# Fitting a helical minibinder to a META domain

The surface this binder covers is an open patch on a META domain-containing protein from Leucobacter. Strands form one side and a long loop forms the other, with valines in the middle and charged residues around the rim. The binder, a 71-residue helical miniprotein, lies across both.

Target sequence: MSAVNGRVLGTWASDEPGRPTLVFDASGTVRGSDGCNRIVSKYEETDAGARIAPFVITAVACVGVDQWLAGVASVTLAGGKLTVANAAGVVIGELRRDA

Starting binder: SLSEILTALTLMPKKERVEYLSKASKEELKEYEKVTANLISLFEKEWDTDAPDIRRTIRRAKKLLRDIRNQ

Modelled complex:
């Protein structure tokens, strides 16, 4: 049944203002924050990482945070990091596994 | 992106939202409805619904869903 390796499971974050974060769980739910607003969606694991279903974020105003993670559509696991891409396939940032 | 479209639709005044939706294809409306309904369920399941930002987002998403279905 499970062809899924679980390689994206857990918490991934970037060490920058707002500390954007994604948490992938085994039920197929991804949640987190773009550093300012909260994210929740479903994900499908792929050979290279995961595809994130479309979502709506909360709408709180904040200052000094680059909310790039709000654009996430897919992640690719490479070299112990998640490379994050938007819906056009453009890389918009990276996340590291949270220790 | 669809995420950006749906977020914008939840935030815009009703008149603008309905006008945008009136221009969408039947296929687009079906997709908007499915995604929006699923997102409401996820927000209710995964976050504290007593948090004001979560409650407001759920309320806005429910209004969007109603307007989609009324097209």
């Amino acid at each position: 049944m499970s062809a899924v390796n679980g390689r994206v499971l857990g918490t991934w974050a970037s060490d920058e203002p707002g500390r954007p974060t994604l948490v992938f769980d085994a039920s197929g739910t991804v949640r987190g924050s773009d550093g300012c607003n909260r994210i929740v969606s479903k994900y499908e694991e792929t050979d290279a990482g995961a595809r994130i279903a479309p979502f709506v974020i909360t709408a709180v105003a904040c200052v000094g945070v680059d909310q790039w993670l709000a654009g996430v559509a897919s992640v690719t696991l490479a070299g112990g990091k998640l490379t994050v891409a938007n819906a056009a396939g453009v890389v918009i940032g990276e996340l590291r596994r949270d220790a | 992106s669809l995420s950006e479209i749906l977020t914008a639709l939840t935030l815009m005044p009703k008149k603008e939202r309905v006008e945008y939706l009136s221009k969408a294809s039947k296929e687009e409306l079906k997709e908007y409805e499915k995604v929006t309904a699923n997102l409401i369920s996820l927000f209710e399941k995964e976050w504290d619904t007593d948090a004001p930002d979560i409650r407001r987002t759920i309320r806005r998403a429910k209004k969007l869903l109603r307007d989609i279905r009324n097209q």

Every structure and binding effect here comes from computation, not from experiment. Each round mutates the parent sequence, meaning the best design so far, and is compared with it.

## Helix 1 along the target's loop

Round 1. What is the predicted binding consequence of L2I?

Result: Decline. Leucine and isoleucine both rest against the target's P54, but the binder's F43 loses touch with target V56. Isoleucine branches closer to the backbone, which may shift how the helix sits. We keep L2.

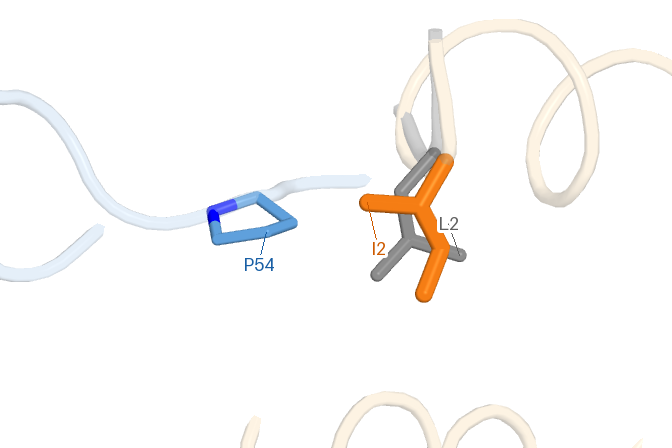
L2I beside target P54, with the old side chain in gray, the new one in orange and target residues in blue. In every panel, a dashed line is a polar contact in that particular model; the description keeps to bonds found in a majority of the models.

Round 2. How is modelled binding affected by S3E?

Result: Very negatively. The binder's S3 hydrogen-bonds to the backbone of target F55, and with glutamate the binder has no dependable placement. A long, charged side chain probably cannot replace a small hydroxyl so close to the loop.

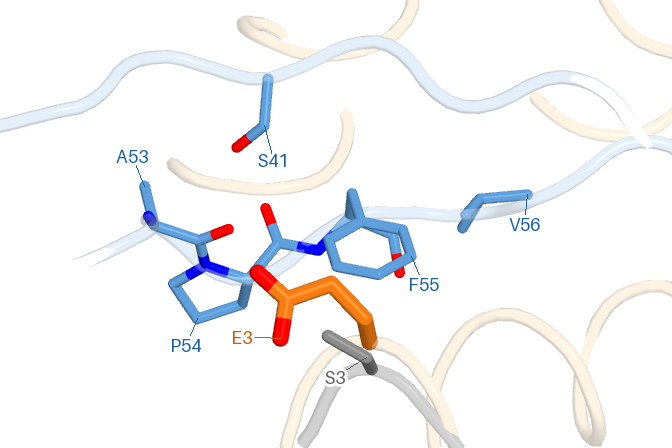
S3E laid onto the earlier design's pose, near target P54, F55 and V56.

## Helix 3 and the loop that follows it

Round 3. Is W47F predicted to favour binding or disfavour it?

Result: Neither, it seems. In the binder's loop after helix 3, either ring lies against target R38 and V40. Tryptophan's extra bulk appears dispensable, but with nothing gained, the parent stands.

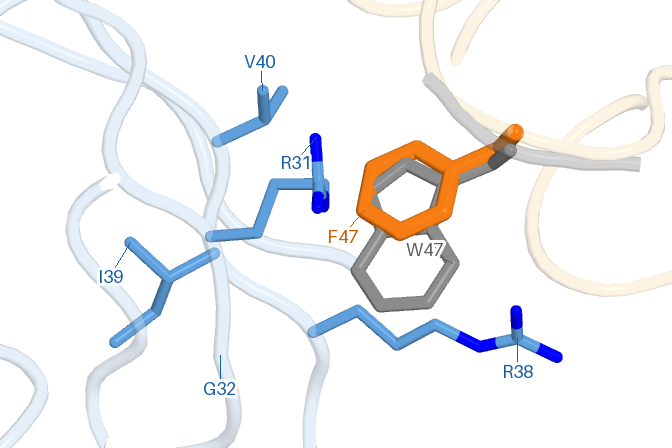
W47F near target R38, I39 and V40.

Round 4. Is L42N a predicted improvement over the parent sequence?

Result: No, it's a step backward. The binder's L42, on helix 3, covers target V40, S41 and K42, while the asparagine variant cannot be placed reliably. A shorter, polar side chain is probably a poor cover for this stretch of strand.

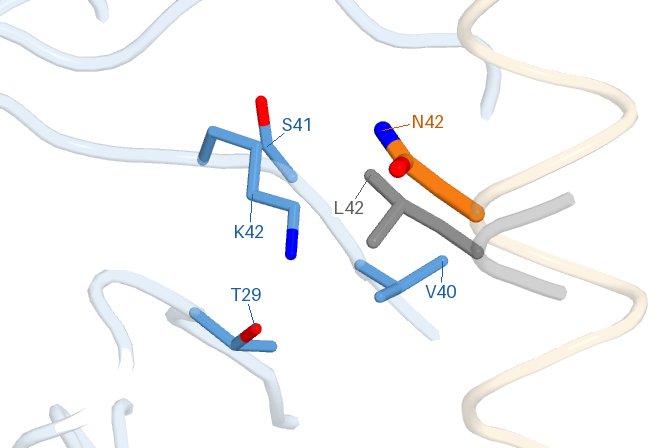
L42N near target V40, S41 and K42.

## The binder's helices around target V56

Round 5. Is T7A/F43Y expected to be a poorer binder than the parent?

Result: Yes, much poorer. In the parent, T7 on helix 1 hydrogen-bonds to the backbone of target I57, and F43 on helix 3 sits against target V40, V56 and T58. The variant's position is uncertain. Alanine's side chain cannot make that bond and tyrosine adds a hydroxyl to a greasy site, so either could be responsible.

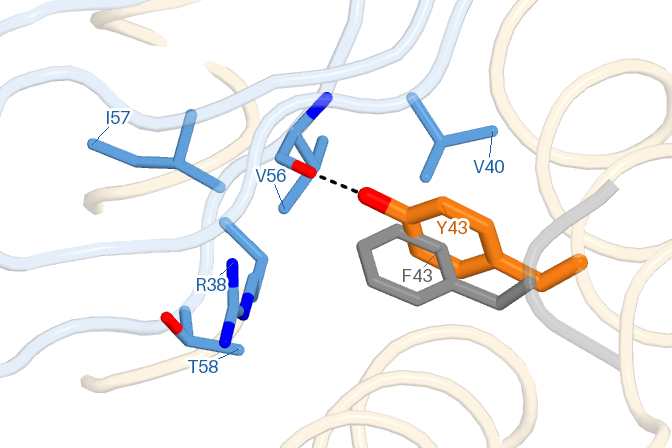
F43Y, from T7A/F43Y, near target V40, V56 and T58.

Round 6. What verdict describes the computed effect of T7N/F43Y?

Result: Decline. The binder's N7 bonds to the backbone of target F55 as well as I57, and touches V56. Y43 bonds to the backbone of target V56 but gives up T58, and the binder's V35 leaves target P54. The loss is smaller than in round 5, suggesting that asparagine suits position 7 better than alanine does.

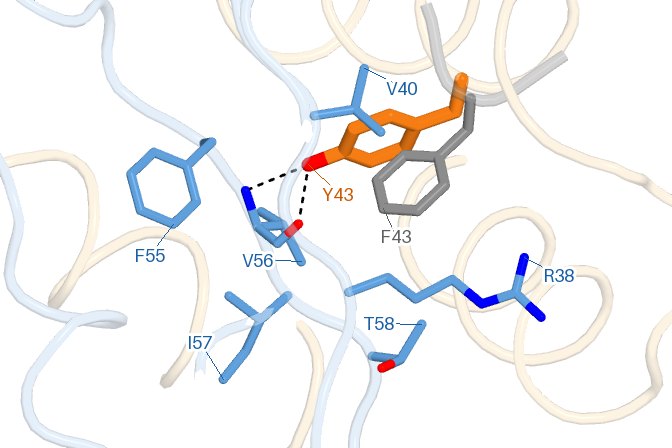
F43Y, from T7N/F43Y, near target V40, V56 and T58.

Round 7. How does T7N/L39M affect predicted binding?

Result: Positively. N7 again adds target F55 and V56 to threonine's bond with I57; its amide can both donate and accept hydrogen bonds, which suits exposed backbone. On helix 3, M39 keeps leucine's contacts with target F55 and V56 and extends to V40, while the binder's F43 picks up target I57. The mutations share the credit, and both enter the parent sequence.

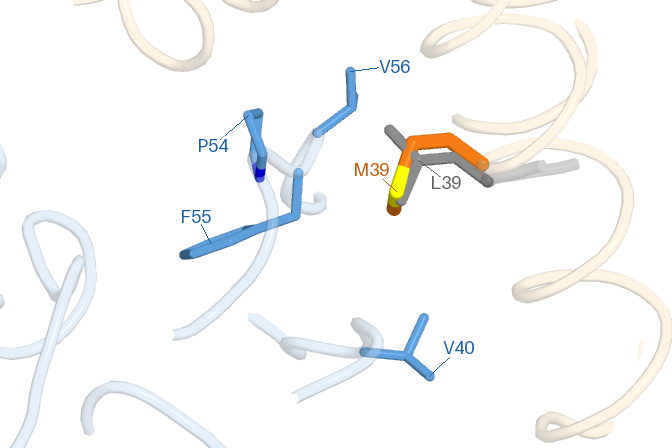
L39M, from T7N/L39M, near target V40, F55 and V56.

Round 8. In the model, does N7T/Y32F favour binding or disfavour it?

Result: Disfavours it. Threonine at binder position 7 holds target I57 but lets go of F55 and V56, and the binder's D53 loses target T58. Neither ring at binder position 32 contacts the target consistently. That points to the loss of asparagine, though an indirect effect of Y32F remains possible.

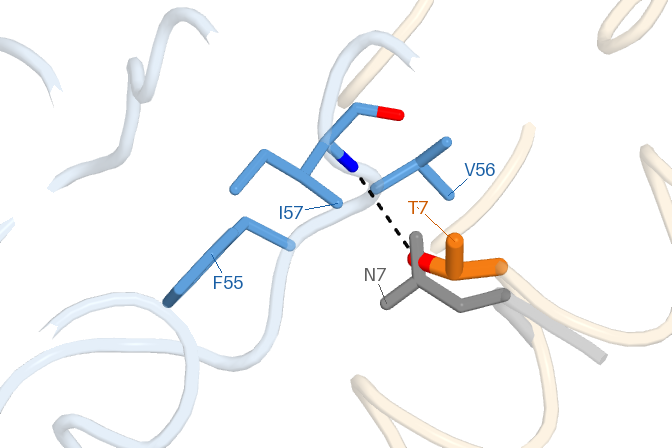
N7T, from N7T/Y32F, near target F55, V56 and I57.

## The rim and the middle of the patch

Round 9. Is S1A/E46R expected to improve on the parent?

Result: No, it's a long step backward. The binder's S1 only grazes target A87. Its E46, on helix 3, lies against target T29 and V40 and forms a salt bridge with R31, despite the like-charged D25 nearby. The variant finds no convincing pose. Arginine facing target R31 could turn attraction into repulsion, although S1A may contribute too.

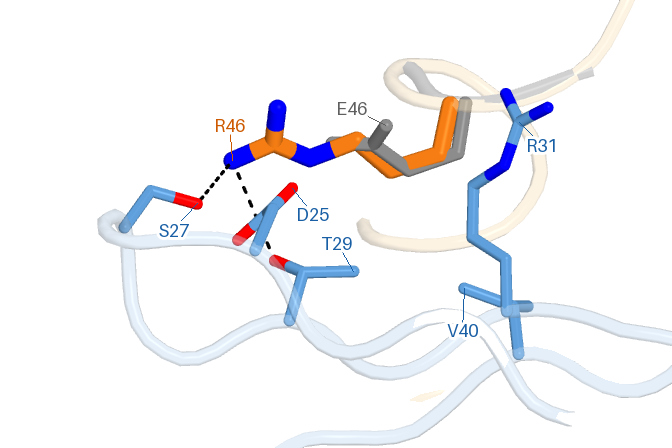
E46R, from S1A/E46R, near target D25, T29 and R31.

Round 10. Is L2V/V35A a poorer binder in the prediction?

Result: Yes, by a wide margin. The binder's L2 and V35 meet target P54 from helices 1 and 3. V2 keeps contact, but A35 hardly reaches, and a gained contact between binder T10 and target V56 does not compensate. Shrinking both side chains probably leaves the proline poorly covered.

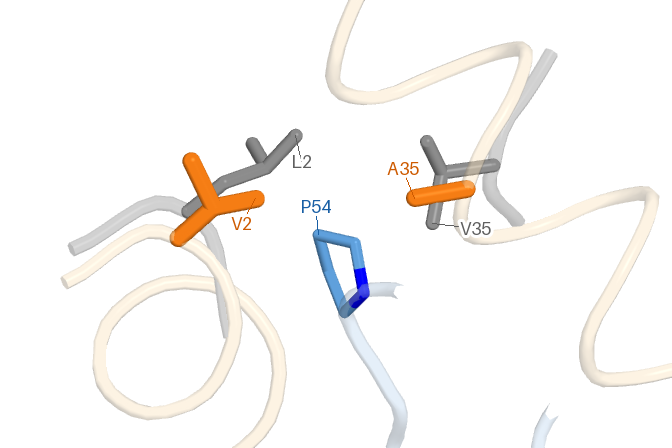
L2V and V35A around target P54.

Round 11. What does L42Y do to modelled binding?

Result: Decline, and a steep one. Tyrosine covers target V40, S41 and K42 just as leucine does. Elsewhere, the binder's W47 gains target G32, while its E46 loses the salt bridge to target R31. The bulky ring may nudge helix 3 out of its preferred position.

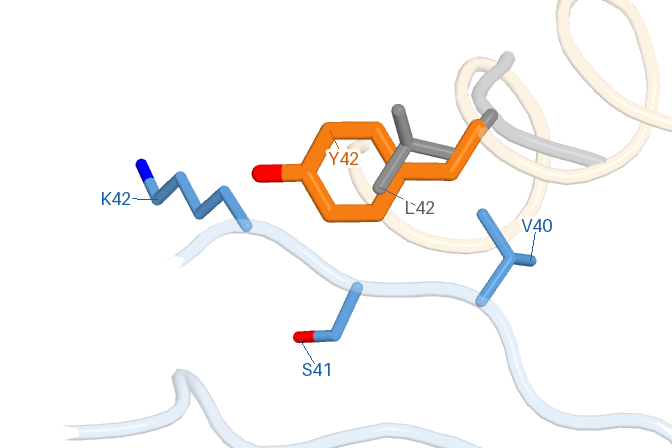
L42Y against target V40, S41 and K42.

Round 12. How is computed binding affected by F43W?

Result: Very negatively. The binder's F43 spans target V40, V56, I57 and T58, whereas tryptophan retains only the valines. Target T58 now meets the binder's W47 instead of its D53, and binder E46 moves away from target D25. The larger ring apparently fits this central site badly, rearranging its neighbours.

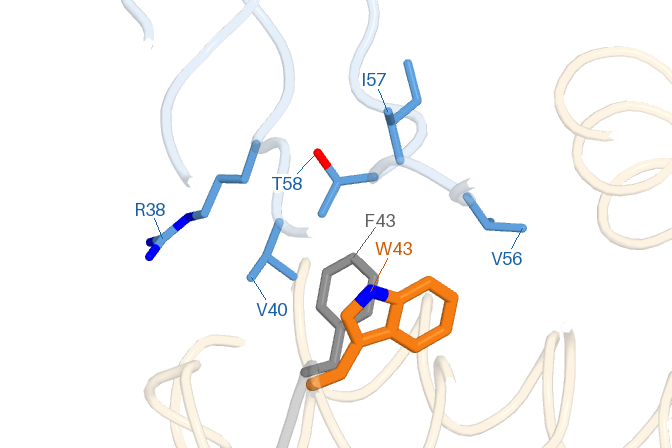
F43W among target V40, V56, I57 and T58.

Round 13. Is S1R/L6K predicted to favour or disfavour binding?

Result: Disfavours it, strongly. The binder's S1 and L6 only brush target A87 and V56, respectively, yet the variant has no trustworthy docking position. Long, positive side chains may be unwelcome beside these nonpolar residues, but their effects cannot be separated.

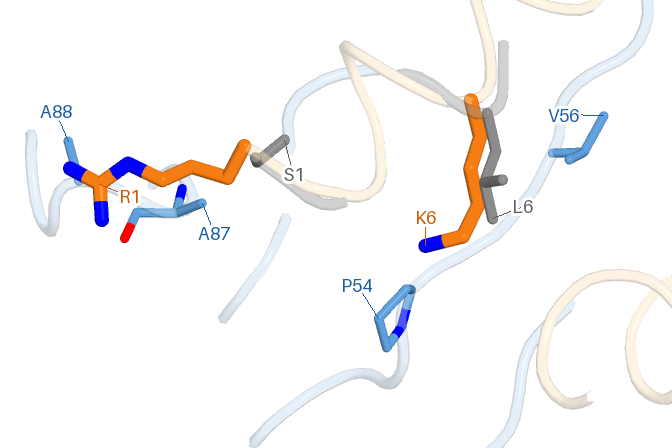
S1R and L6K laid onto the earlier design's pose, near target V56 and A87.

Round 14. Is S1I an improvement for predicted binding?

Result: No, it's a large step backward. Isoleucine at the binder's tip skims target A87, as serine does. The binder's K45 comes close to the like-charged target K42, but the contacts do not really explain a loss this big.

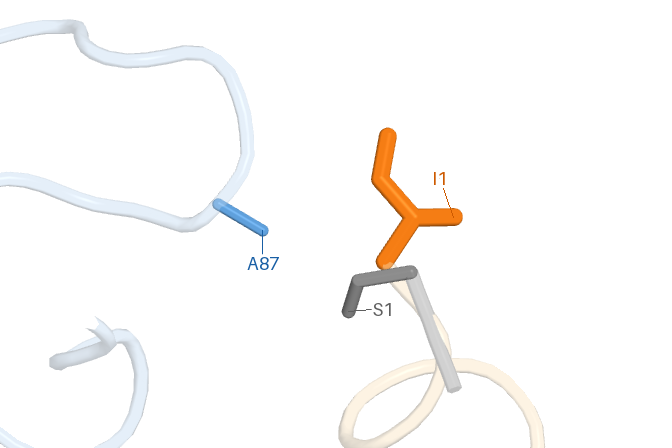
S1I near target A87.

Round 15. Is L11M/L42M modelled as a poorer binder than the parent?

Result: Yes, far poorer. M11 on helix 1 still meets target A59, and M42 still covers target V40, S41 and K42. The contacts offer no explanation, and neither mutation can be singled out. Touching the same residues need not mean fitting them equally well.

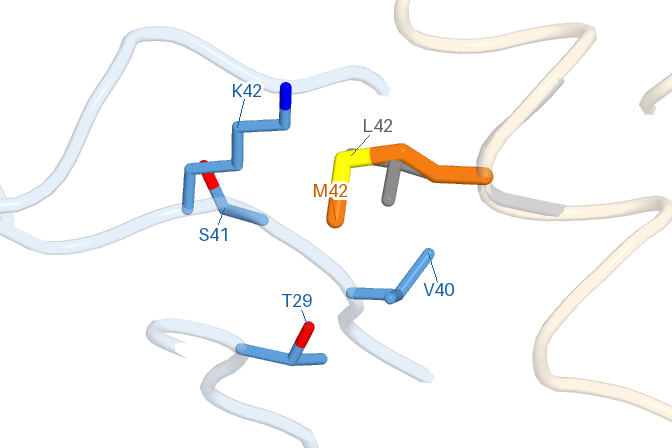
L42M, from L11M/L42M, against target V40, S41 and K42.

## Around target R38 and T58

Round 16. Which word sums up the predicted consequence of L11R/W47Y?

Result: Improvement, and a large one. The binder's R11 keeps leucine's contact with target A59 and adds a hydrogen bond to the backbone of T58. Y47 stays against target R38 and V40, and now also touches I39 and bonds to its backbone.

Each seems to preserve a nonpolar contact while bringing a polar group to the target's main chain. Phenylalanine at 47 made little difference in round 3, which hints at a role for the hydroxyl, but R11 could also account for the gain. Both mutations join the parent.

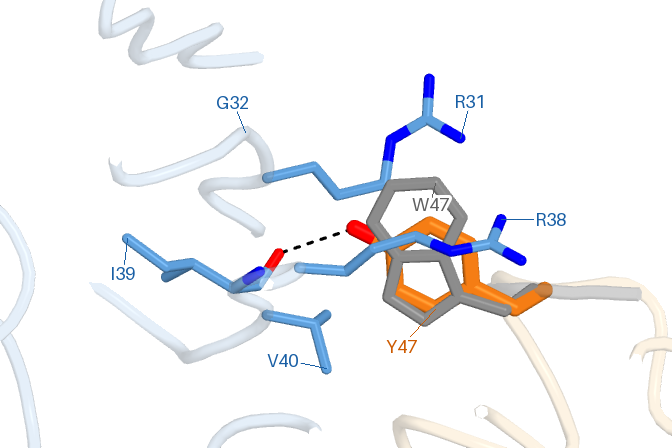
W47Y, from L11R/W47Y, near target R38, I39 and V40.

Round 17. How does D53Y affect expected binding?

Result: Very negatively. The binder's D53, on helix 4, forms a salt bridge with target R38 and touches T58. Tyrosine gives these up to lie against target N37, R38 and A59, hydrogen-bonding to N37 and the R38 backbone.

Helix 1 gains some packing along the target's loop, but binder N7 and R11 lose their bonds to target F55 and T58, and binder M39 leaves target V40. The new contacts apparently cannot repay the lost charge pair and the disturbance.

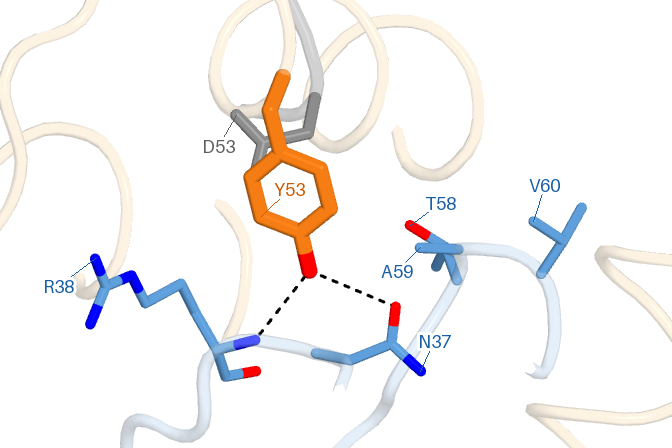
D53Y near target N37, R38, T58 and A59.

## Helix 3 between target V40 and V56

Round 18. Does the prediction have F43Q favouring or disfavouring binding?

Result: Disfavouring it, heavily. The binder's F43 rests on target V40, V56 and I57, but glutamine reaches only V40. Binder L6 settles against target V56, while N7, R11 and M39 lose the same contacts as in round 17. The phenyl ring probably helps seat the whole interface.

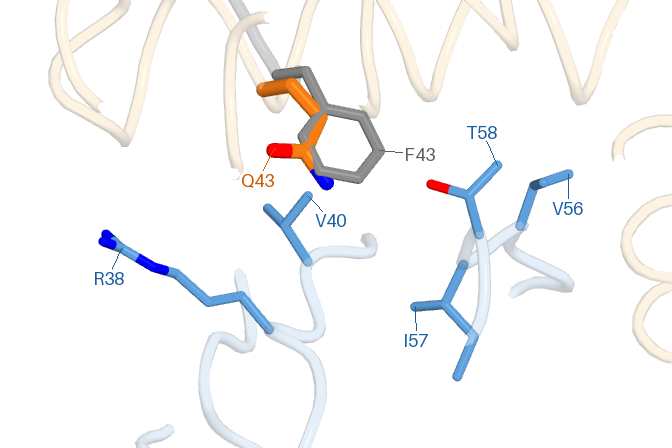
F43Q near target V40, V56 and I57.

Round 19. Is M39Q a predicted improvement over the parent sequence?

Result: Yes, an improvement. The binder's Q39 keeps methionine's contacts with target F55 and V56. It trades packing against V40 for hydrogen bonds to the backbones of target V40 and V56, although binder F43 loses target I57. Glutamine is similar in length to methionine, and its amide seems well placed to bridge strand and loop. The mutation is kept.

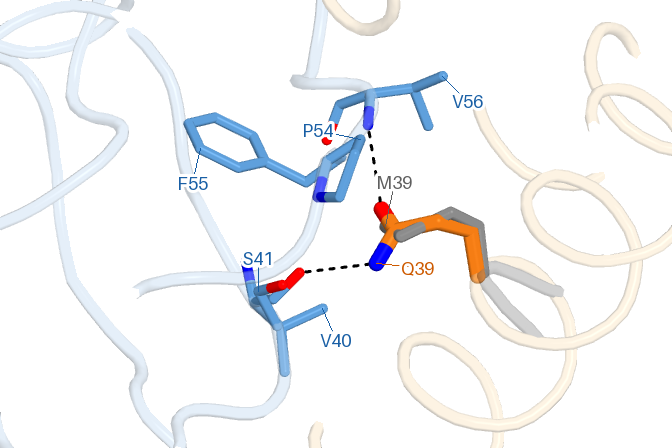
M39Q near target V40, F55 and V56.

## What this target wants from a binder

The best design overall carries T7N/L11R/L39Q/W47Y. It is predicted to bind far better than the starting sequence, and its interface is modelled with confidence.

Final binder: SLSEILNALTRMPKKERVEYLSKASKEELKEYEKVTANQISLFEKEYDTDAPDIRRTIRRAKKLLRDIRNQ

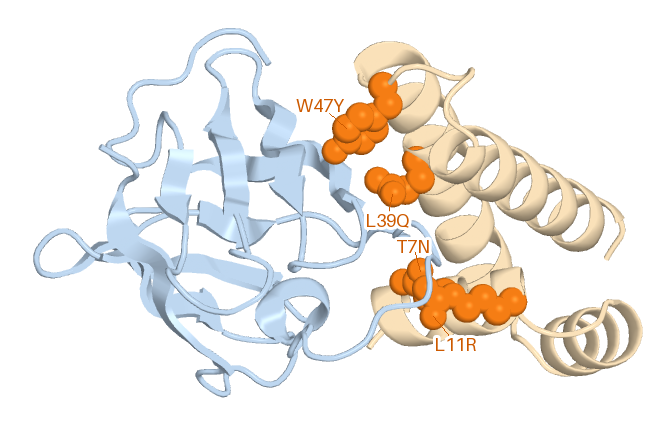
The final complex, with the target in pale blue, the binder in pale orange and side chains that differ from the start as orange spheres.

The predictions favour polar groups that reach the target's backbone. On the binder, these are a small serine at 3 for target F55, asparagine at 7 for F55 and I57, glutamine at 39 for V40 and V56, and tyrosine at 47 for I39. Q39 is the only gain isolated by a single mutation. Binder R11 arrived with Y47, but is not among the final model's steady contacts, so its role is less certain.

They also favour closely sized nonpolar side chains: binder F43 over target V40 and V56, L42 along target V40 to K42, and L2 with V35 around target P54. At the rim, they favour aspartate at binder position 53 for target R38 and, more tentatively, glutamate at 46 beside target R31.

The changes to avoid, going by these models, are larger or more polar replacements for binder L42 and F43, thinner cover over target P54, loss of the acids facing the target's arginines, and bulky or charged additions at the start of helix 1. Glutamine helps at binder position 39 and hurts at 43, just a helical turn away: a polar group seems to earn its place here when it finds a backbone partner without sacrificing the packing around it.